# Fitting a nanobody to a carboxymuconolactone decarboxylase-like protein

A loop proline, offering its nonpolar ring as a packing surface, marked the site on the target, a carboxymuconolactone decarboxylase-like domain-containing protein from Fundidesulfovibrio.

Target sequence: MAEDRIEAGRAVLASLDPGNEAMLRQAFDQTAPGMTEMILGFFGDVYARPGLPLRERMLVTLAALAALGHAQPQIAAHVKNALNVGLTREEIAEVFMQVSGYAGFPAALNALATARAVFEQDS

Starting nanobody: QVQLVESGGGLVQAGGSLRLSCAASGFTVSSYNMYWYRQAPGKEREWVAAILLHKGRKEYADSVKGRFTISRDNAKNTVYLQMNSLKPEDTAVYYCYVIIDGLYWGQGTQVTVSA

In silico complex, binder last:
């Protein structure tokens, strides 16, 4: 397993928010050793690829999480990350509105409610 | 093409100050989050400071908080790291970093803080 993917993942995750790695380690290192490293590896393997810019990757991430219908903590985290990388509240809402046509209104409304809570804390 | 060129490193006595510059080309610094990292000999590269688009937030690692200040000059397309009250443990190569459609690092500038 190459150290390069983990180092790239740390840089990507910090680009979304500098506190992201510390938050994951505090939440999961004791309960699930190695989980943070798996997450860092994923960000290094996928988000560091040149095929899509970071903004577009965040749109995909938000849409996929919303469509699951049950990933509200991850939606909240990635709404914060999306704001940090320059997505607007309006753009984020548009993603979740669009999801309604493919995953149904309950999933979209849950994602919008989660986003609203994040926006309120961000004010 | 995206390029980042750091400058302003050097040798300084403990308690001194330096200002690092990161001159960017191929993109506009006002359009992206910008970061400073550093790497001491034998250690992993570590995050130092960030200037975020959202609300103009500036963030710092605990080890430099209160001593270092990140800023940008959009007219010069340049990001700065003002380093005050320098300590020997601040000795490292300092890198500027941005993520756009991939990860972009500068070549680094050496900062050496003597006791």
């Amino acid at each position: 397993m190459a150290e390069d993917r983990i180092e790239a993942g740390r840089a990507v995750l910090a680009s979304l928010d500098p506190g992201n790695e510390a938050m994951l380690r505090q939440a999961f290192d004791q309960t699930a050793p190695g989980m943070t490293e798996m997450i860092l590896g994923f960000f290094g393997d996928v988000y560091a690829r040149p095929g899509l810019p970071l903004r577009e990757r965040m749109l995909v991430t938000l849409a996929a999480l919303a469509a699951l219908g049950h990933a509200q903590p991850q939606i909240a985290a990635h709404v914060k990350n999306a704001l940090n990388v320059g997505l607007t509240r309006e753009e984020i809402a548009e993603v979740f509105m669009q999801v309604s046509g493919y995953a149904g209104f309950p999933a979209a409304l849950n994602a919008l409610a989660t986003a609203r809570a994040v926006f309120e804390q961000d004010s | 093409q995206v390029q980042l060129v750091e400058s302003g490193g050097g040798l300084v006595q403990a308690g001194g100050s330096l200002r690092l510059s990161c001159a960017a080309s191929g993109f506009t610094v006002s359009s992206y989050n910008m970061y400073w990292y550093r790497q001491a000999p034998g250690k992993e590269r570590e995050w130092v400071a960030a200037i975020l688009l959202h609300k103009g937030r500036k963030e710092y690692a605990d080890s430099v908080k209160g001593r270092f200040t990140i800023s940008r000059d959009n007219a010069k397309n340049t990001v700065y790291l003002q380093m005050n009250s320098l300590k020997p443990e601040d000795t490292a190569v300092y890198y500027c970093y941005v993520i756009i459609d991939g990860l972009y690092w500068g070549q680094g500038t050496q900062v050496t803080v003597s006791a």

All structures were computed, and each effect on binding was a judgment from a model's assessment of the interface, not a measurement. Numbering runs sequentially along each chain, without an antibody scheme. Each mutant was built on, and compared with, the best design so far, the incumbent.

## Isoleucine in place of Leu53, glutamate in place of Asp101

Computed binding held about level, and the starting design remained the incumbent. In CDR2, isoleucine kept leucine's contact with target Gly86 and added Val85. In CDR3, the longer glutamate rested against target Pro50 and Pro53, which aspartate had only grazed.

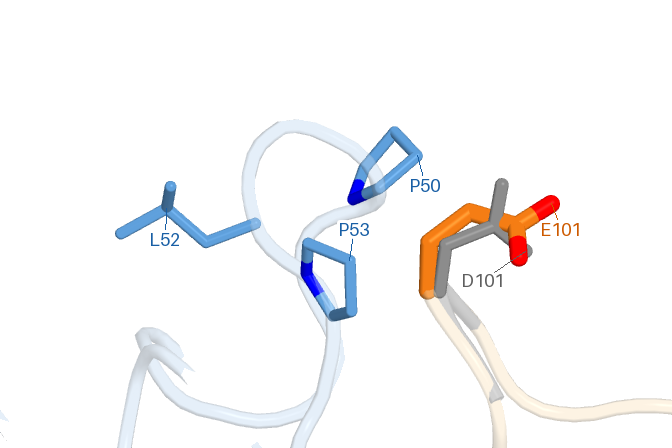
Glutamate (orange) in place of Asp101 (gray), with target Pro50, Leu52 and Pro53 (blue). Throughout, dashed lines are the polar contacts of just the one model drawn; the description keeps to bonds found in a majority of the models.

## Tryptophan in place of Tyr35, proline in place of Leu52

Predicted affinity decreased sharply. Tyr35 in CDR1 had hydrogen-bonded to the backbone of target Ser15, while binder Leu52 had brushed target Asn84. The mutant could not be placed reliably; proline may have distorted CDR2.

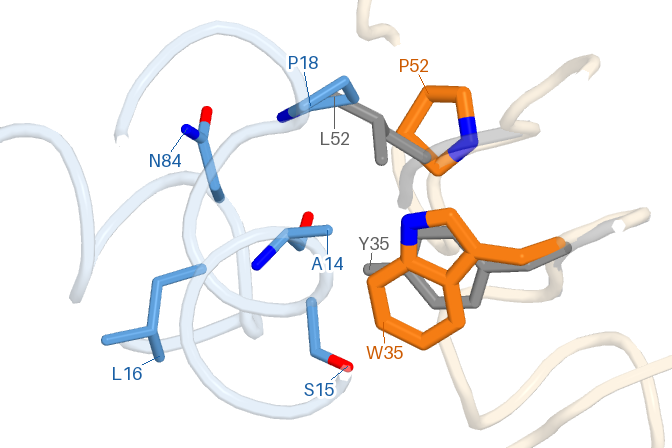
Tryptophan in place of Tyr35 and proline in place of Leu52, overlaid on the incumbent's pose near target Ser15, Pro18 and Asn84.

## Phenylalanine in place of Leu53, leucine in place of Ile100

This pair was predicted to be very harmful. Leu53 had lain against target Gly86, and Ile100 in CDR3 had shared a backbone hydrogen bond with target Leu54. No dependable complex emerged to show which substitution was responsible.

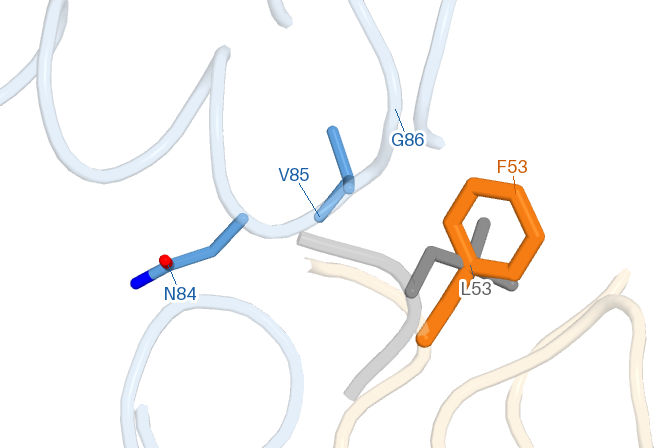
Phenylalanine in place of Leu53, near target Asn84, Val85 and Gly86.

## Leucine in place of Asp101

Computed binding went down. Aspartate had skirted the target loop around Arg49 and Pro50, and the mutant's placement was uncertain. This peripheral position may suit a polar side chain better.

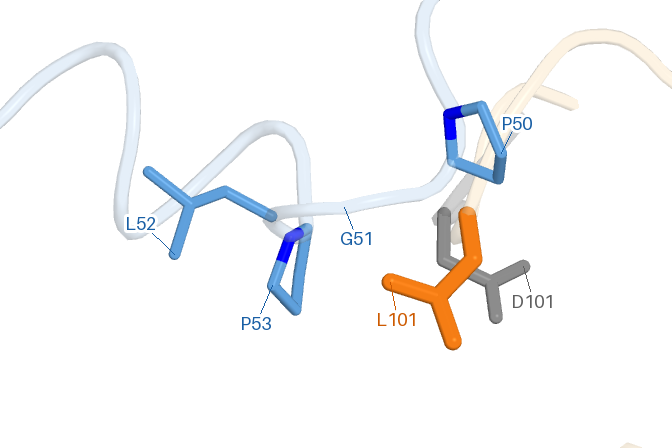
Leucine in place of Asp101, beside target Pro50 through Pro53.

## Glycine in place of Asn33, methionine in place of Ile99

Predicted affinity increased, making this mutant the incumbent. In CDR3, methionine retained isoleucine's contacts with target Val12 and Leu54 and also reached Ser15 and Tyr47. Glycine in CDR1 gave up a hydrogen bond to target Asn84, as did binder Arg57, while binder Leu52 gained target Pro18. The flexible methionine's wider packing may have outweighed the losses, although neither substitution was tested alone.

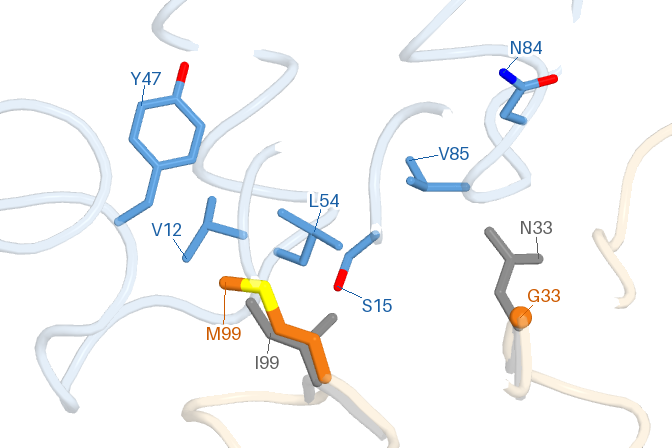
Methionine in place of Ile99 and glycine in place of Asn33, with target Val12, Tyr47, Leu54 and Asn84.

## Tryptophan in place of Tyr35

Alone, this substitution was predicted to be harmless, but it was not kept. Tryptophan preserved packing against target Ala14 and Ser15 without tyrosine's hydrogen bond. That tolerance cast suspicion on proline in the earlier pair, though the incumbent had since changed.

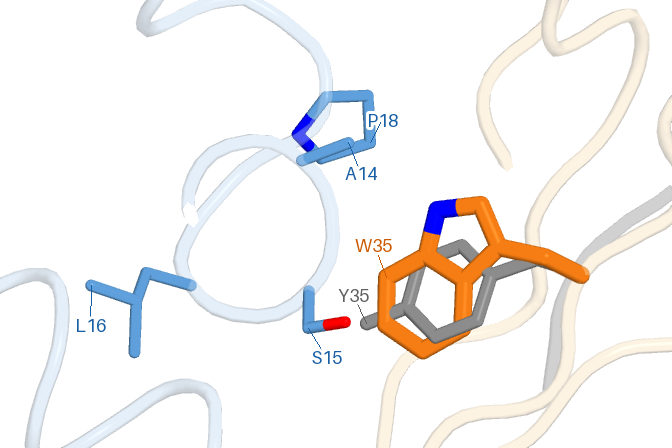
Tryptophan in place of Tyr35, near target Ala14 and Ser15.

## Methionine in place of Tyr97

Computed binding went up, and the substitution was carried forward. This CDR3 tyrosine had hydrogen-bonded to target Ser15 and the Ala11 backbone; methionine scarcely reached either residue. Elsewhere, binder His54 and Arg57 engaged target Asn84, and binder Leu103 traded target Ala48 for Ala11. Removing the bulky ring perhaps let the nanobody settle better.

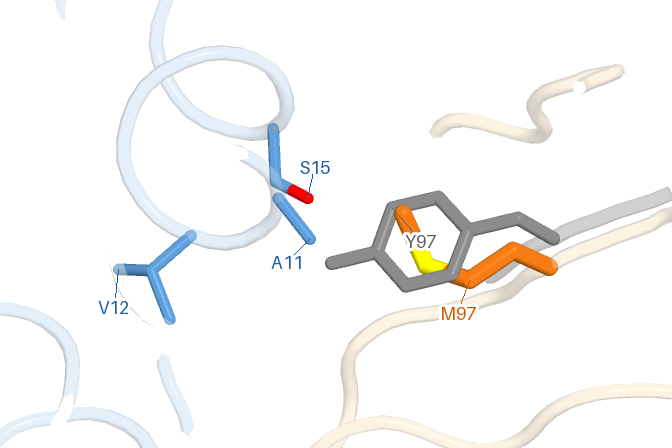
Methionine in place of Tyr97, facing target Ala11, Val12 and Ser15.

## Isoleucine in place of Glu59, glycine in place of Leu103

Predicted affinity decreased greatly. In CDR2, isoleucine met target Pro18 as glutamate had. Glycine, however, lost the CDR3 leucine's packing against target Ala8, Ala11 and Val12. Uncovering this nonpolar helical patch was the likelier cause.

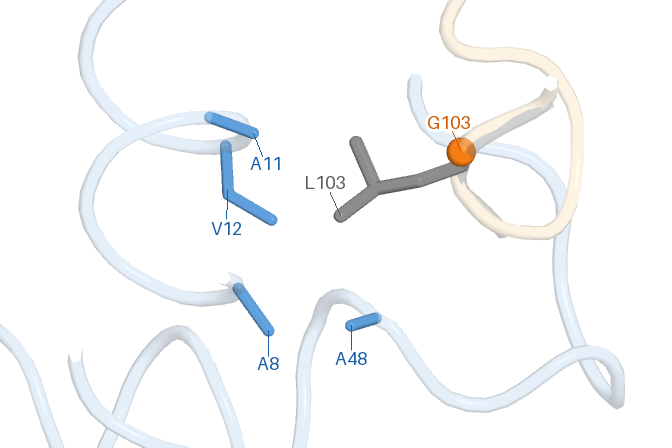
Glycine in place of Leu103, opposite target Ala8, Ala11 and Val12.

## Threonine in place of Gly102

Computed binding was essentially unchanged, so glycine stayed. Where this CDR3 position had made only glancing contact, threonine hydrogen-bonded to the backbone of target Ala48 and touched Pro50. Binder Met99 lost target Tyr47, possibly cancelling the gain.

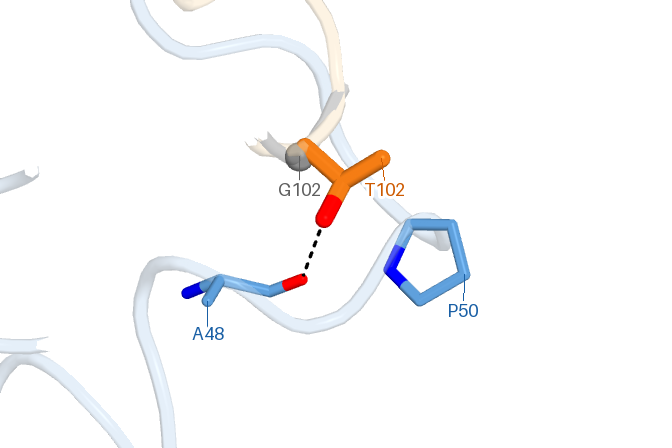
Threonine in place of Gly102, beside target Ala48 and Pro50.

## Phenylalanine in place of Glu59, leucine in place of Ile100

Computed binding went down steeply. The two positions kept their respective contacts with target Pro18 and Leu54, but binder Arg57 left target Asp17 and Asn84 for Asp122. Glu59 may have helped orient that arginine, although leucine at 100 had now appeared in two large predicted losses.

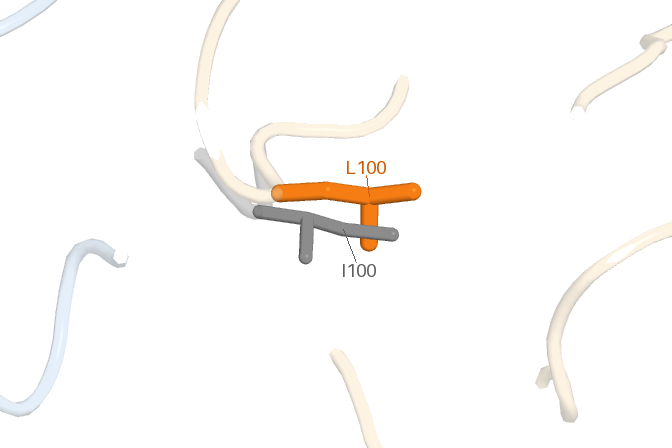
Leucine in place of Ile100, with no target residue close enough to draw.

## Leucine in place of Tyr35, asparagine in place of His54

The pair was predicted to be helpful and entered the incumbent. Leucine packed against target Ala14 and Ser15, dispensing with tyrosine's hydrogen bond. In CDR2, asparagine kept histidine's contact with target Leu83 and hydrogen bond to Asp122, but lost Asn84. Binder Met97 closed onto target Ala11. Smaller side chains may have fitted more snugly, but their contributions could not be separated.

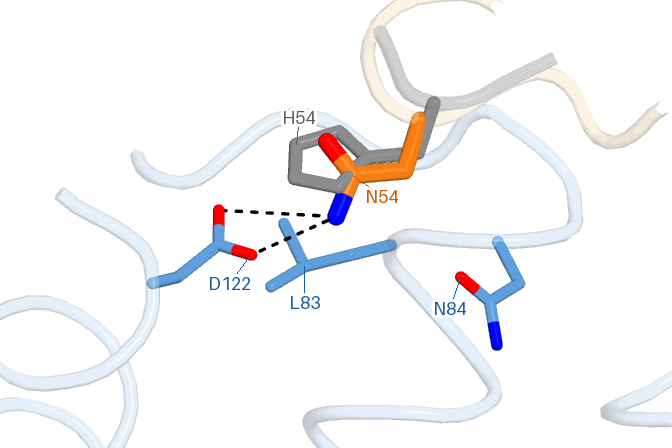
Asparagine in place of His54, among target Leu83, Asn84 and Asp122.

## Arginine in place of Lys55, tryptophan in place of Leu103

A large decrease in predicted affinity followed. Lys55 in CDR2 had formed a salt bridge with target Asp122, and Leu103 had covered the helical patch. Tryptophan might have been too bulky there, but the mutant gave no trustworthy arrangement to inspect.

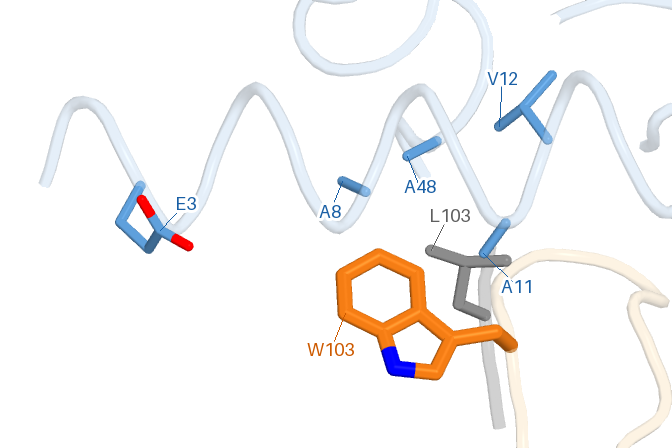
Tryptophan in place of Leu103, near target Ala8, Ala11 and Val12.

## Arginine in place of Leu52, asparagine in place of Asp101

Together these were predicted to be strongly harmful. Binder Leu52 had packed against target Pro18 and Asn84. Arginine kept Pro18 and hydrogen-bonded to the target backbone at Ala14 and Ser15, as asparagine did at Pro50. However, binder Leu53 lost its backbone bond to target Asn84, and target Asp17 lost its salt bridge to binder Arg57 while nearing the like-charged Glu59. The new bonds apparently could not repay this disruption of CDR2.

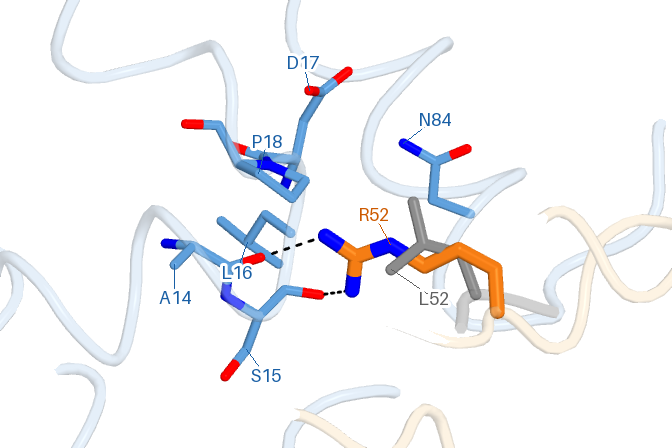
Arginine in place of binder Leu52, near target Ala14, Ser15, Asp17 and Pro18.

## Serine in place of Arg57, glutamate in place of Leu103

Computed binding went down. The short serine lost arginine's salt bridge to target Asp17 and hydrogen bond to Asn84. Glutamate brought charge to the target's nonpolar patch and retained only Ala8. Either change could have been costly.

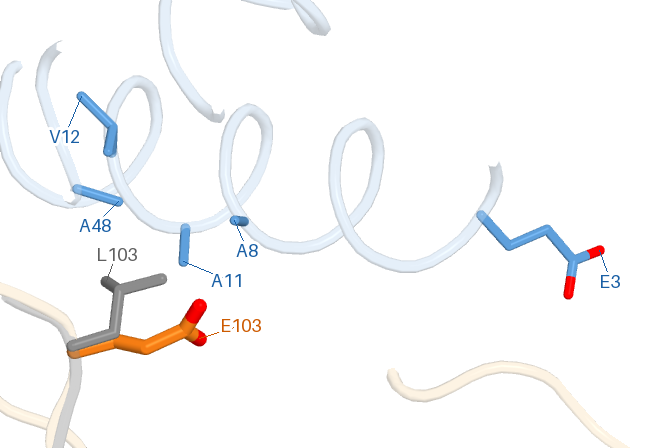
Glutamate in place of Leu103, with target Glu3, Ala8, Ala11 and Val12.

## Tyrosine in place of Leu103

Predicted affinity decreased. Tyrosine touched target Ala8 and Ala48 but abandoned Ala11 and Val12, and binder Met99 slipped off target Tyr47. A flat, larger ring seemed to match this helix less well than leucine.

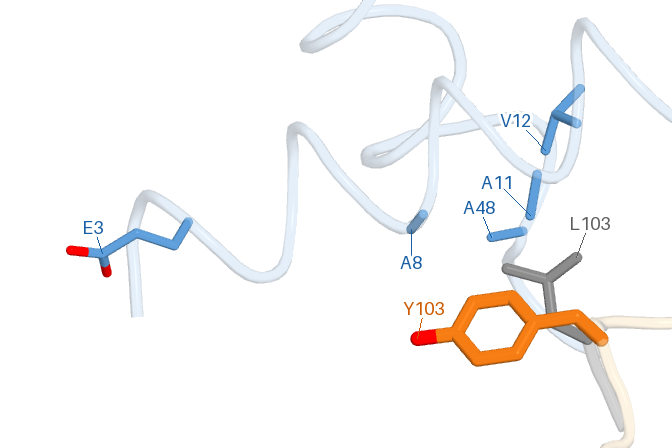
Tyrosine in place of Leu103, with target Ala8, Ala11, Val12 and Ala48.

## Valine in place of Gly102

Valine was predicted to be harmless but was not adopted. Glycine had grazed target Ala48, whereas valine leaned on Pro50. As with threonine, also beta-branched, the new contact came with binder Met99 losing target Tyr47.

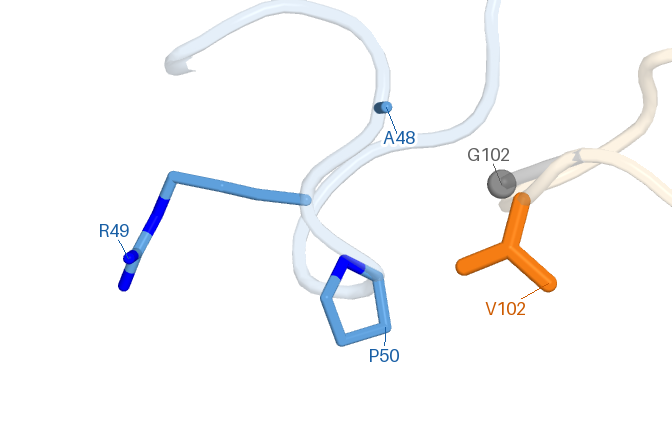
Valine in place of Gly102, beside target Ala48, Arg49 and Pro50.

## Serine in place of Leu53

Computed binding went far down. Serine kept the backbone bond to target Asn84 and contact with Val85, but lost Gly86, and binder Asn54 lost its hydrogen bond to target Asp122. Since isoleucine had been tolerated earlier, aliphatic bulk here probably braced CDR2.

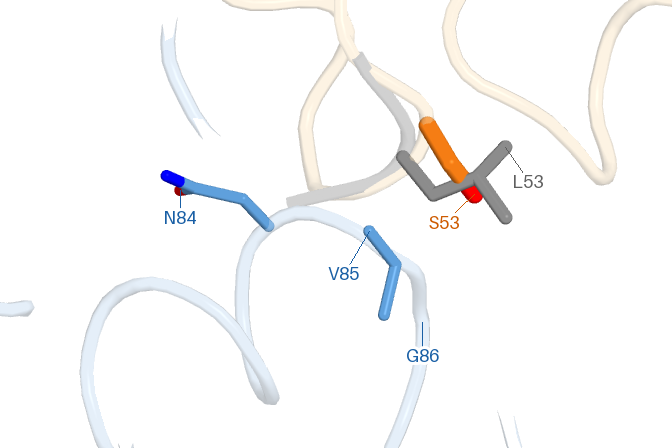
Serine in place of Leu53, near target Asn84, Val85 and Gly86.

## The resulting nanobody and the target's preferences

The best design carried glycine in place of Asn33, leucine in place of Tyr35, asparagine in place of His54, and methionine in place of both Tyr97 and Ile99. Its computed binding was far above that of the starting nanobody.

Final sequence: QVQLVESGGGLVQAGGSLRLSCAASGFTVSSYGMLWYRQAPGKEREWVAAILLNKGRKEYADSVKGRFTISRDNAKNTVYLQMNSLKPEDTAVYYCMVMIDGLYWGQGTQVTVSA

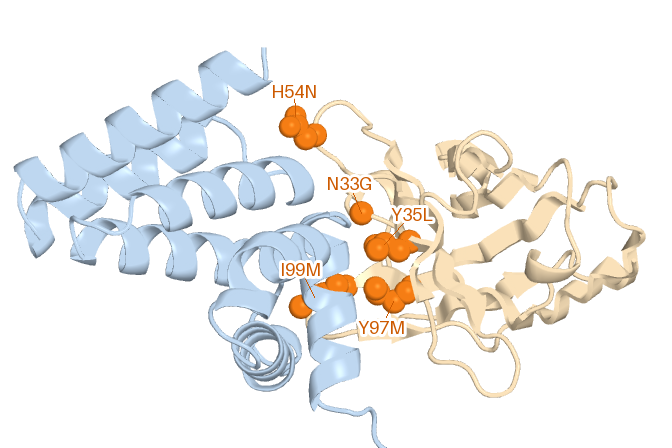
The final complex, with the target pale blue, the binder pale orange and the substituted side chains as orange spheres.

Along the target surface from Ala8 to Ser15, the predictions favored medium-sized nonpolar side chains: binder Leu103 and Met97, together with Leu35 and Met99, which each arrived with a second substitution. The backbone of binder Ile100 held target Leu54.

In CDR2, they favored leucine at 52 against target Pro18 and an aliphatic residue at 53 against target Val85 and Gly86. Polar partners completed the interface: binder Asn54 and Lys55 for target Asp122, binder Arg57 for target Asp17 and Asn84, and framework Glu44 for target Arg10.

The predictions argued against serine at binder position 53, leucine at 101 and tyrosine at 103. Evidence from paired substitutions also discouraged other replacements at 103 and changes at 52, 55, 57, 59 and 100. Extra contacts near target Pro50 brought no predicted gain, and well-fitted packing appeared to matter more than additional hydrogen bonds.